The target is a tail assembly chaperone from Acetobacteraceae, or possibly one domain of that protein. Its binding site spans several helices and neighbouring loops, with a hydrophobic patch alongside a run of acidic side chains.

Target sequence: MADIASFRRNVDAAKAGVIVTTGPEWDNMKLRVRPQNEAFDDALARAKSDLVRQARSEGRLKPREGYEQLPISERQALGNRVCLEQLFVEPVEVTMGGVPVTAAQYRELAQTAEFADLMDAVWAAVEIATSQRRVQVETAKGNSSPPSNDTSNGAALPA

The starting design is a 64-residue minibinder that meets the site with two helices and the loop between them: MSLRELRRRKEELQREKRRIKELAFQAFVAYDHEDMEKYISQLREVQRQIKEVEKEIEELEKRQ

Here is the predicted structure of the unmutated complex.
């Protein structure tokens, strides 16, 4: 008897996000984040283009100057905003004064100087999620290729 | 360590943290996984040191 559950495509955690524990540096706060993805890359490129255009129209950049001539603080704020939009999903079991913090509240606070540590935690979580996804993909490639019982078969590099 | 020295140390650590964050972001956009892991590890260390300095500052302020 065949069970069609075996044909189910894996739901890619990259779309739904994964829960990551940030570490003792952020009180082991749990965040749901997405690994780095094409949506982030596309959004960042668009945001950079928009910022440069705006800066030129306001006289903050000369016509031949580009993104790299903007102040570091502006470039960091743009990267943070795009990360929060594309890669941050929600805090998990996070409170402030005993009250649960919503995703919208976290995004707003993380972009303030007072709560900049919340933004750092997001970047740390995204790194963990991205690294875990990369390892998972590499492991799946190995499982998809039958392992050779004879590793001496013509390979110049060890497996 | 005096309160003034601790506050100067904290400012130095915050400056180092800003530098590390920029390097991490550059590595992230470049898909440089090795560097991203390195710079996030450095971010964790500097964050730990900042928390330690903040605790020492708070303790000294209670005594003053």
């Amino acid at each position: 008897m065949a069970d069609i559950a075996s044909f189910r495509r894996n739901v890619d955690a990259a779309k739904a996000g994964v829960i990551v524990t940030t570490g003792p540096e952020w009180d082991n706060m749990k965040l749901r984040v997405r690994p780095q993805n094409e949506a982030f890359d596309d959004a960042l490129a668009r945001a950079k283009s928009d910022l440069v255009r705006q800066a030129r129209s306001e006289g903050r950049l000369k016509p031949r100057e580009g993104y790299e001539q903007l102040p570091i603080s502006e470039r960091q704020a743009l990267g943070n905003r795009v990360c929060l939009e594309q890669l941050f999903v929600e805090p998990v079991e996070v409170t402030m004064g005993g009250v649960p913090v919503t995703a919208a509240q976290y995004r707003e606070l993380a972009q303030t100087a007072e709560f900049a540590d919340l933004m750092d935690a997001v970047w740390a979580a995204v790194e963990i999620a991205t690294s875990q996804r990369r390892v998972q993909v590499e492991t799946a490639k190995g499982n998809s290729s039958p392992p050779s019982n004879d590793t001496s078969n013509g390979a110049a590099l060890p497996a | 360590m005096s309160l003034r020295e601790l506050r100067r140390r904290k400012e130095e650590l915050q400056r180092e943290k800003r530098r590390i964050k920029e390097l991490a972001f550059q590595a992230f956009v470049a898909y440089d996984h090795e560097d991203m892991e390195k710079y996030i590890s450095q971010l964790r260390e500097v964050q730990r040191q900042i928390k330690e300095v903040e605790k020492e500052i708070e303790e000294l302020e209670k005594r003053q």

All structures and binding effects described here are computed, and none has been measured.

At the outset, the binder's first helix sets Phe25 and Phe28 into the hydrophobic patch and pairs Lys17 and Lys21 with target aspartates. Its loop presents Tyr31, and its second helix runs from target Arg134 past Glu127 to Glu25 and Trp26. Each mutant is compared with the parent sequence, meaning the best design up to that point.

The first mutant combines Tyr31→Trp with Lys51→Phe and is expected to be a far weaker binder. In the parent, Tyr31 rests against target Gln36 and hydrogen-bonds to Asp41, while binder Lys51 bonds to the target's Pro24 backbone and pairs with Asp27. The mutant cannot be placed reliably on the target, so its contacts offer no explanation.

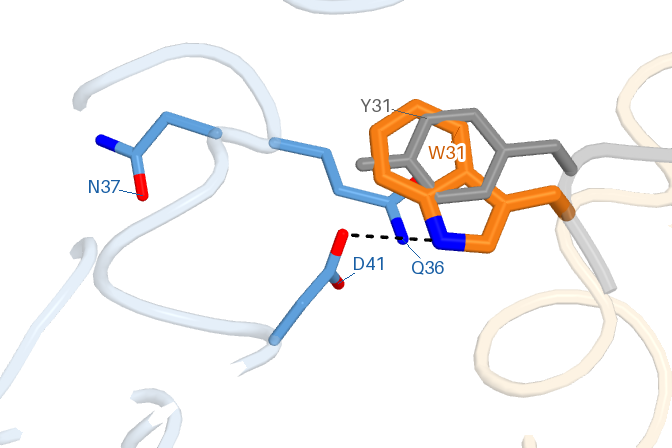
Tyr31→Trp beside target Gln36, Asn37 and Asp41, with the old side chain gray, the new one orange and target residues blue. Dashes in these pictures mark polar contacts in a single prediction; the discussion ignores those that don't recur across predictions.

Pairing Tyr31→Trp with Lys51→Val scores far below the parent sequence. Tryptophan keeps the contacts with target Gln36 and Asp41, including a hydrogen bond, whereas the short, uncharged valine makes no lasting contact. Losing the lysine's polar interactions may matter, or the larger ring may suit the loop poorly; the two effects are not separated.

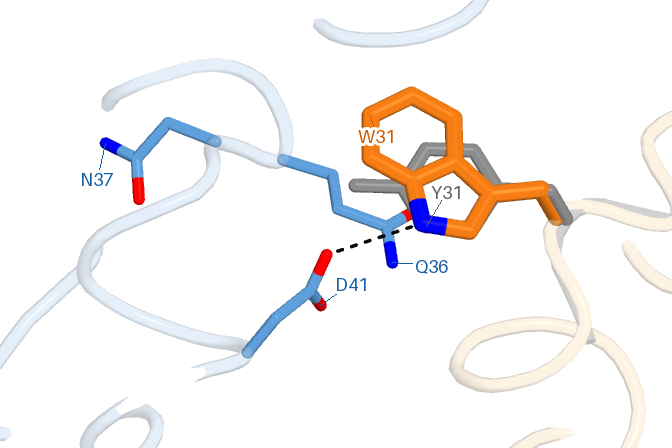
Tyr31→Trp with Gln36, Asn37 and Asp41 of the target.

Glu22→Asp leaves predicted binding essentially unchanged. The glutamate, on the first helix, only grazes target Ile72, Arg75 and Gln76, and the shorter aspartate grazes Gln76 alone. There seems to be little to lose at this edge of the interface.

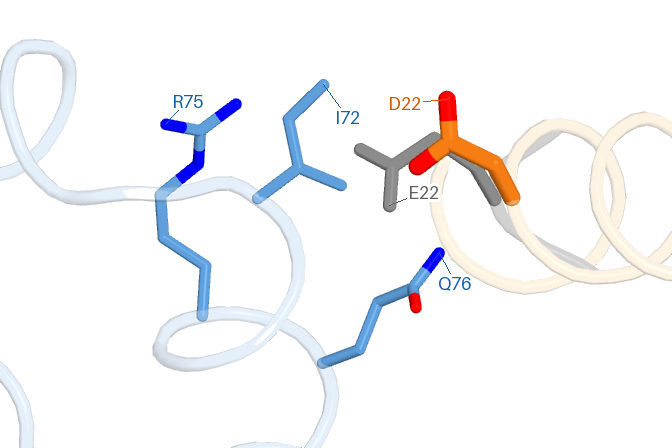
Glu22→Asp near target Ile72, Arg75 and Gln76.

Together, Lys17→Glu and Arg44→Phe are predicted to diminish binding sharply. Salt bridges from Lys17 to target Asp117 and Asp120 give way to a negative charge near Asp120. Phenylalanine still touches target Glu25 but lacks the arginine's salt bridge to it, hydrogen bond to the Thr22 backbone and contact with Trp26. Binder Leu43 and Gln47 also come away from Trp26. Both changes remove positive charge facing an acidic surface, a likely source of the penalty.

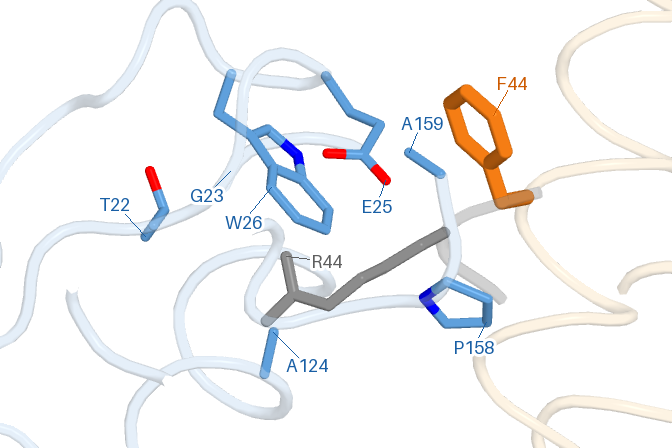
Arg44→Phe among target residues including Thr22, Glu25 and Trp26.

The mutant carrying Met36→Phe and Ile40→Gln is favored by the calculation and becomes the parent sequence. Both second-helix positions lie against target Glu127 before and after, and position 40 gives up its contact with Ala124. Binder Glu37 now hydrogen-bonds to target Ser131 and touches Glu127 despite their like charges, while binder Leu43 and Lys51 lose their links to target Trp26 and Pro24, respectively. A broad ring and a polar amide may suit the surface around Glu127 better, but neither change can be credited alone.

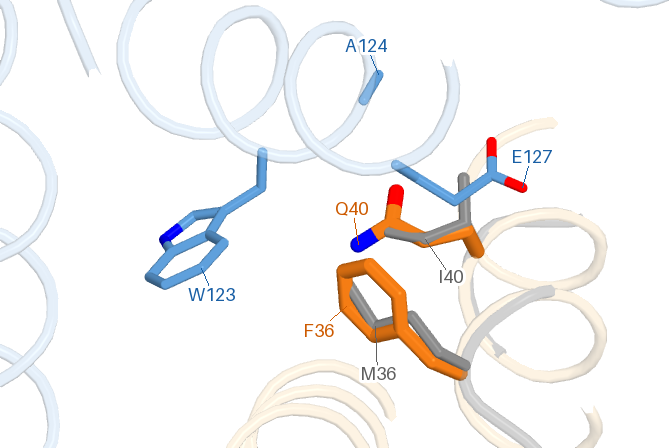
Met36→Phe and Ile40→Gln opposite target Trp123, Ala124 and Glu127.

With His33→Tyr, the design scores below its new parent. Histidine, near the start of the second helix, leans on target Arg134; tyrosine does too and also reaches Thr130. The contacts do not explain the decline, but they show that touching more of the target need not help.

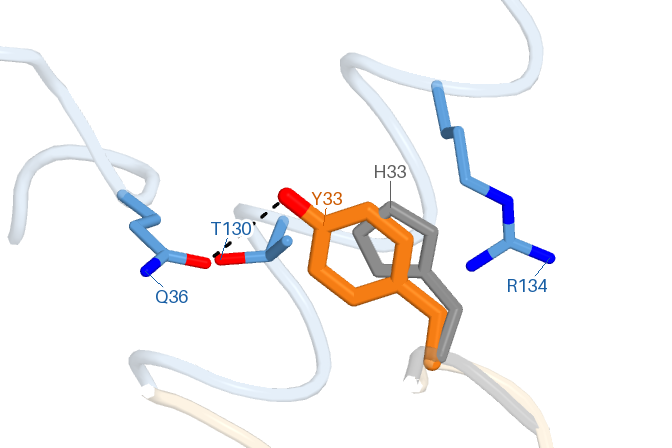
His33→Tyr alongside target Gln36, Thr130 and Arg134.

Combining Phe36→Gly and Arg44→Tyr is expected to give a weaker binder. Glycine has no side chain to cover target Glu127 and generally destabilizes helices. Tyrosine stays against target Glu25 and Trp26, but without the arginine's salt bridge or backbone hydrogen bond. Either loss could be responsible, and new hydrogen bonds from binder His33 and Lys51 evidently do not compensate.

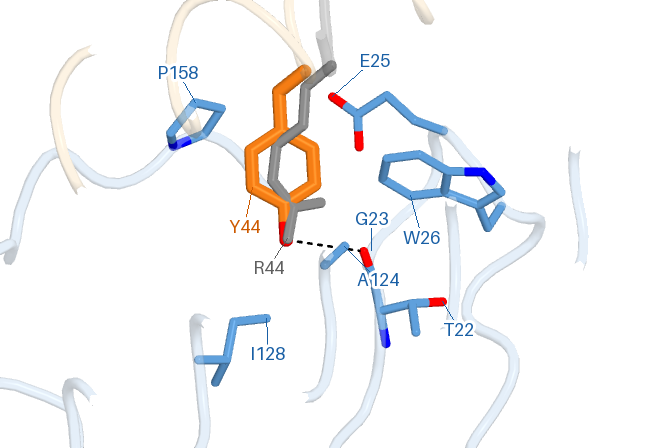
Arg44→Tyr with nearby target residues, including Thr22, Glu25 and Trp26.

Arg18→Leu scores about level with the parent sequence. A backbone hydrogen bond to target Gln76 fades to a glancing contact, while binder Gln40 settles against target Trp123. The charge at this first-helix position appears dispensable, although the change is not kept.

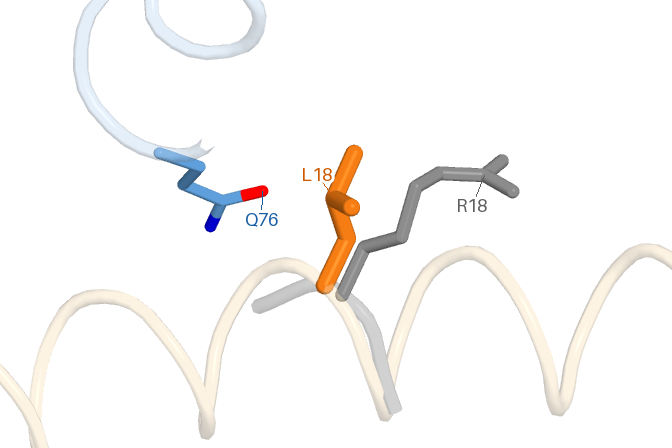
Arg18→Leu next to target Gln76.

The calculation strongly disfavors Lys17→Glu combined with Phe28→Tyr. Tyrosine preserves the phenylalanine's backbone hydrogen bond to target Gln36 and its place among Phe40, Leu87, Trp123 and Val126. Glu17 again replaces salt bridges with a like charge near target Asp120, and binder Arg44 and Gln47 lose hydrogen bonds. The charge reversal is the more visible suspect, though putting a hydroxyl into a hydrophobic pocket could also be costly.

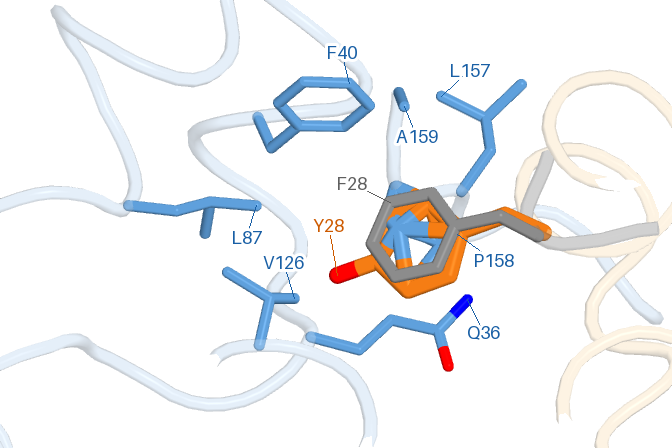
Phe28→Tyr amid target residues including Gln36, Phe40, Leu87 and Val126.

Glu22→Asp with Lys51→Gln makes no appreciable difference to predicted binding. In this parent's model, Glu22 forms a salt bridge with target Arg75, and Lys51 with target Asp117. In the mutant, aspartate lies against target Ile72 and glutamine hydrogen-bonds to the Glu25 backbone, while binder Arg48 gains a salt bridge to Glu25. These exchanges may roughly cancel.

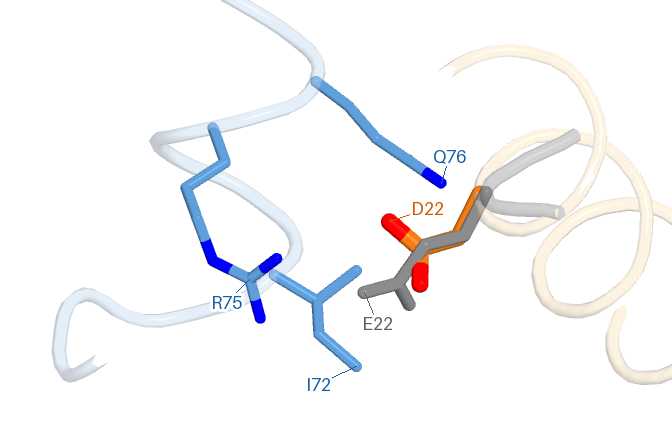
Glu22→Asp facing Ile72, Arg75 and Gln76 of the target.

A mutant bearing Arg44→Gln and Arg48→Phe scores far below the parent. Glutamine remains against target Glu25 and Trp26 but forms neither the salt bridge to Glu25 nor the bond to the Thr22 backbone. Binder Arg48 only skims Glu25 in the parent, and phenylalanine finds no stable partner. Taking both positive charges away from this acidic loop probably accounts for the drop.

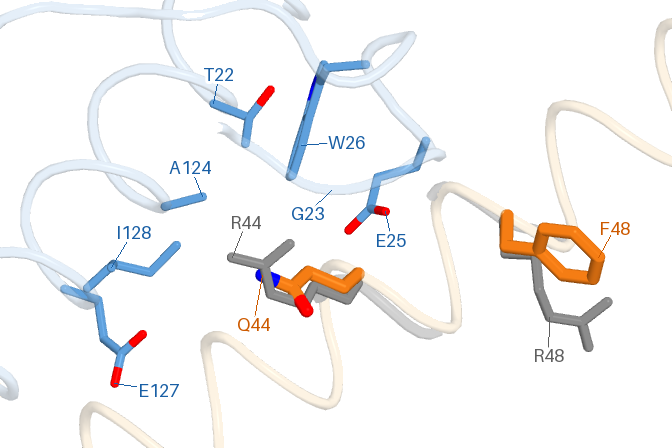
Arg44→Gln and Arg48→Phe by the target loop containing Thr22, Gly23, Glu25 and Trp26.

Gln47→Ile is predicted to boost binding and is carried forward into the parent sequence. Isoleucine gives up the glutamine's hydrogen bond to target Asp117, keeps its contacts with Glu25 and Trp26, and adds contact with Asp120. Next door, binder Arg48 now lies against Glu25 and forms a salt bridge with it. A compact hydrophobic side chain plausibly fits well between the tryptophan ring and the carbon portions of the acidic residues, and the arginine's new pairing may contribute.

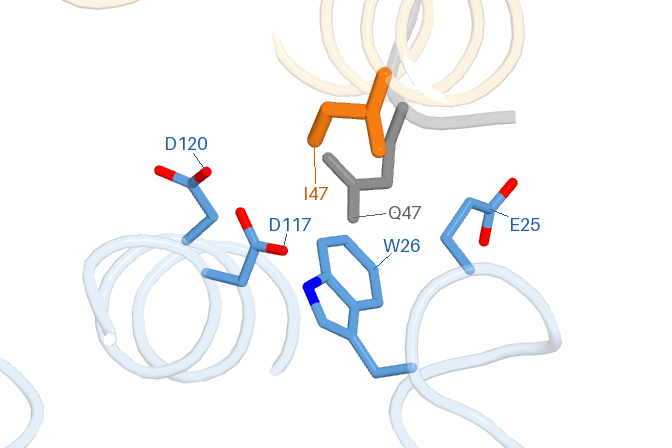
Gln47→Ile among target Glu25, Trp26, Asp117 and Asp120.

Glu22→Asp plus Glu54→Arg is neither favored nor disfavored by the calculation. Aspartate rests on target Ile72 in place of the glutamate's faint contacts with Arg75 and Gln76. Position 54, far along the second helix, goes from no lasting contact to just brushing target Asp117, probably too marginal an approach for the added positive charge to help.

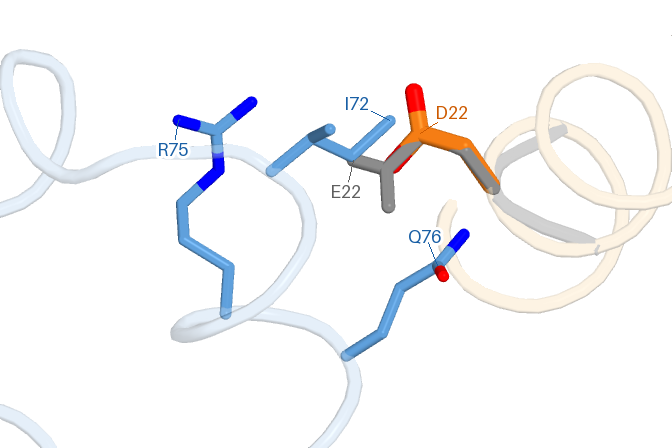
Glu22→Asp shown with target Ile72, Arg75 and Gln76.

The Ile47→Tyr mutant is expected to be a weaker binder than its parent. Tyrosine keeps the contacts with target Glu25 and Trp26 and trades Asp120 for Asp117, to which it hydrogen-bonds. Binder Lys51 loses its bond to the Glu25 backbone. Glutamine and tyrosine both bond to Asp117 and both score below isoleucine, suggesting that compact nonpolar fit matters more here than that hydrogen bond.

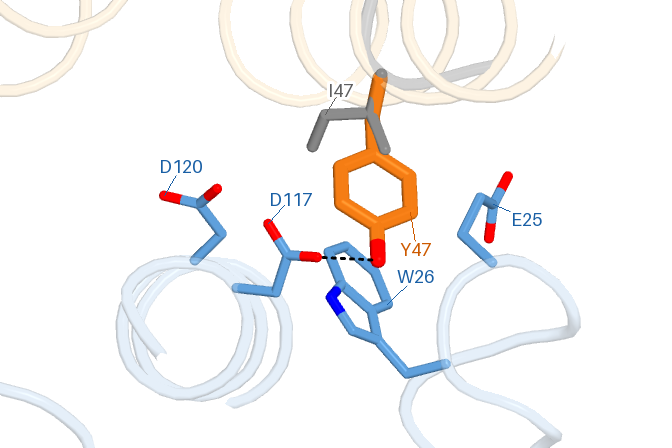
Ile47→Tyr with target Glu25, Trp26, Asp117 and Asp120.

Predicted binding holds steady when Arg18→Leu and Lys51→Gln are made together. Position 18 keeps its backbone hydrogen bond to target Gln76, and glutamine takes over the lysine's bond to the target's Glu25 backbone. Neither interaction requires a charge, which may be why both changes are tolerated.

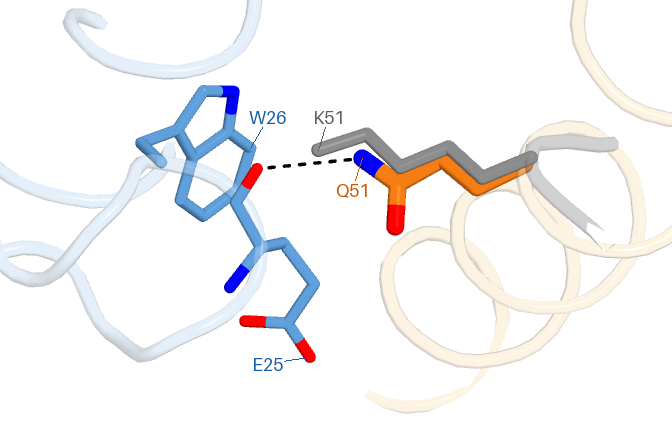
Lys51→Gln beside target Glu25 and Trp26.

On its own, Tyr31→Thr is predicted to diminish binding greatly. Tyrosine reaches from the binder's loop to lie across target Gln36 and Asp41 and hydrogen-bond to the latter. Threonine also has a hydroxyl but appears too short to use it here, retaining only slight contact with Gln36. Farther away, binder Arg48 loses its close packing against target Glu25.

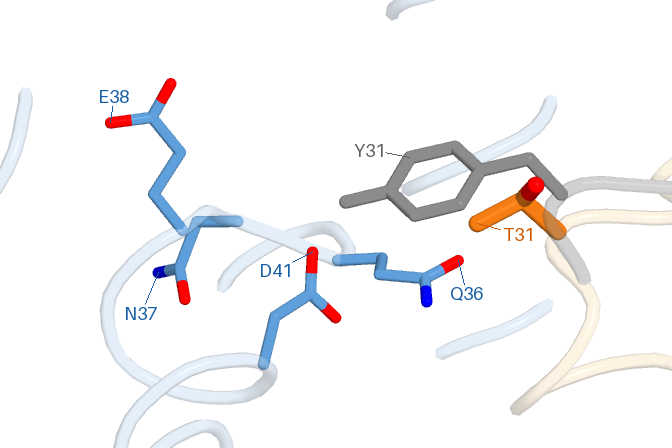
Tyr31→Thr near target Gln36, Asn37, Glu38 and Asp41.

Arg18→Leu with Glu22→Asp scores about the same as the parent sequence, which is retained. The backbone hydrogen bond from position 18 to target Gln76 persists, and position 22 remains at the fringe of target Arg75 and Gln76. This agrees with the neutral outcome of each change alone.

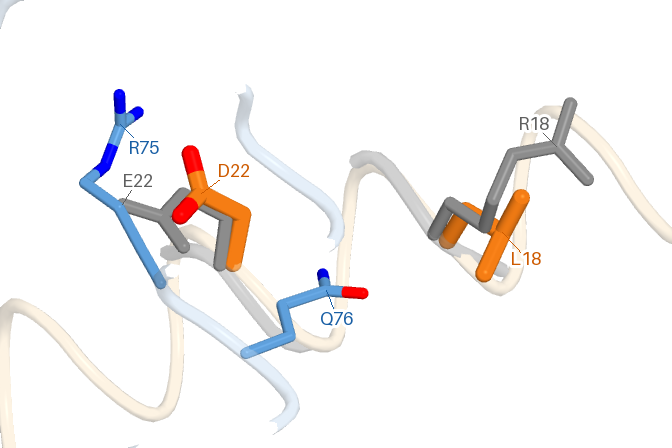
Arg18→Leu and Glu22→Asp opposite target Arg75 and Gln76.

The best design overall carries Met36→Phe, Ile40→Gln and Gln47→Ile. It is expected to be a much stronger binder than the starting design, and its interface is predicted with confidence.

Final sequence: MSLRELRRRKEELQREKRRIKELAFQAFVAYDHEDFEKYQSQLREVIRQIKEVEKEIEELEKRQ

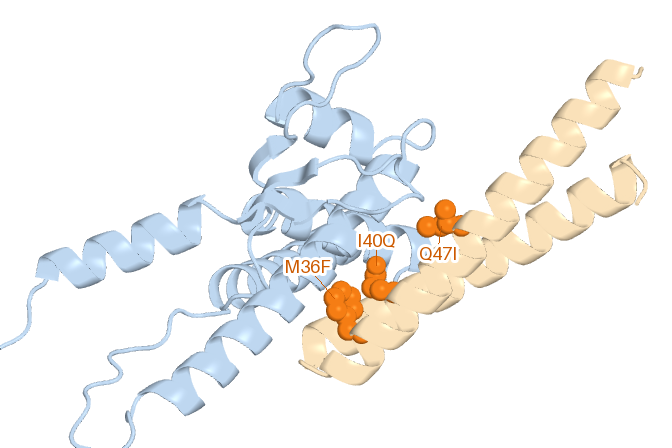
The final complex, with the target pale blue, the binder pale orange and the side chains that differ from the start as orange spheres.

The predictions favor a binder that covers this target's hydrophobic patch with aromatic rings and meets its acidic residues with positive charge. Binder Phe25 and Phe28 occupy the patch around target Phe40, Leu44, Leu87, Trp123 and Val126, although their role is inferred from contacts, as neither is changed alone. In the binder's loop, position 31 favors tyrosine, with the reach to hydrogen-bond to target Asp41. Binder Lys17 and Lys21 supply charge to the target's Asp117 and Asp120 region, and binder Arg44 and Arg48 pair with target Glu25. Position 47 does best with the compact, nonpolar isoleucine beside target Trp26, and binder Phe36 and Gln40 are favored as a pair over target Glu127.

The single changes to avoid are threonine at binder position 31 and tyrosine at 33 or 47. Every mutant that makes position 17 acidic, replaces Arg44 or puts tryptophan at 31 is also disfavored, though always in the company of another change. Binder positions 18, 22 and 54 tolerate the substitutions tried, as 51 tolerates glutamine, but none of these brings a predicted gain.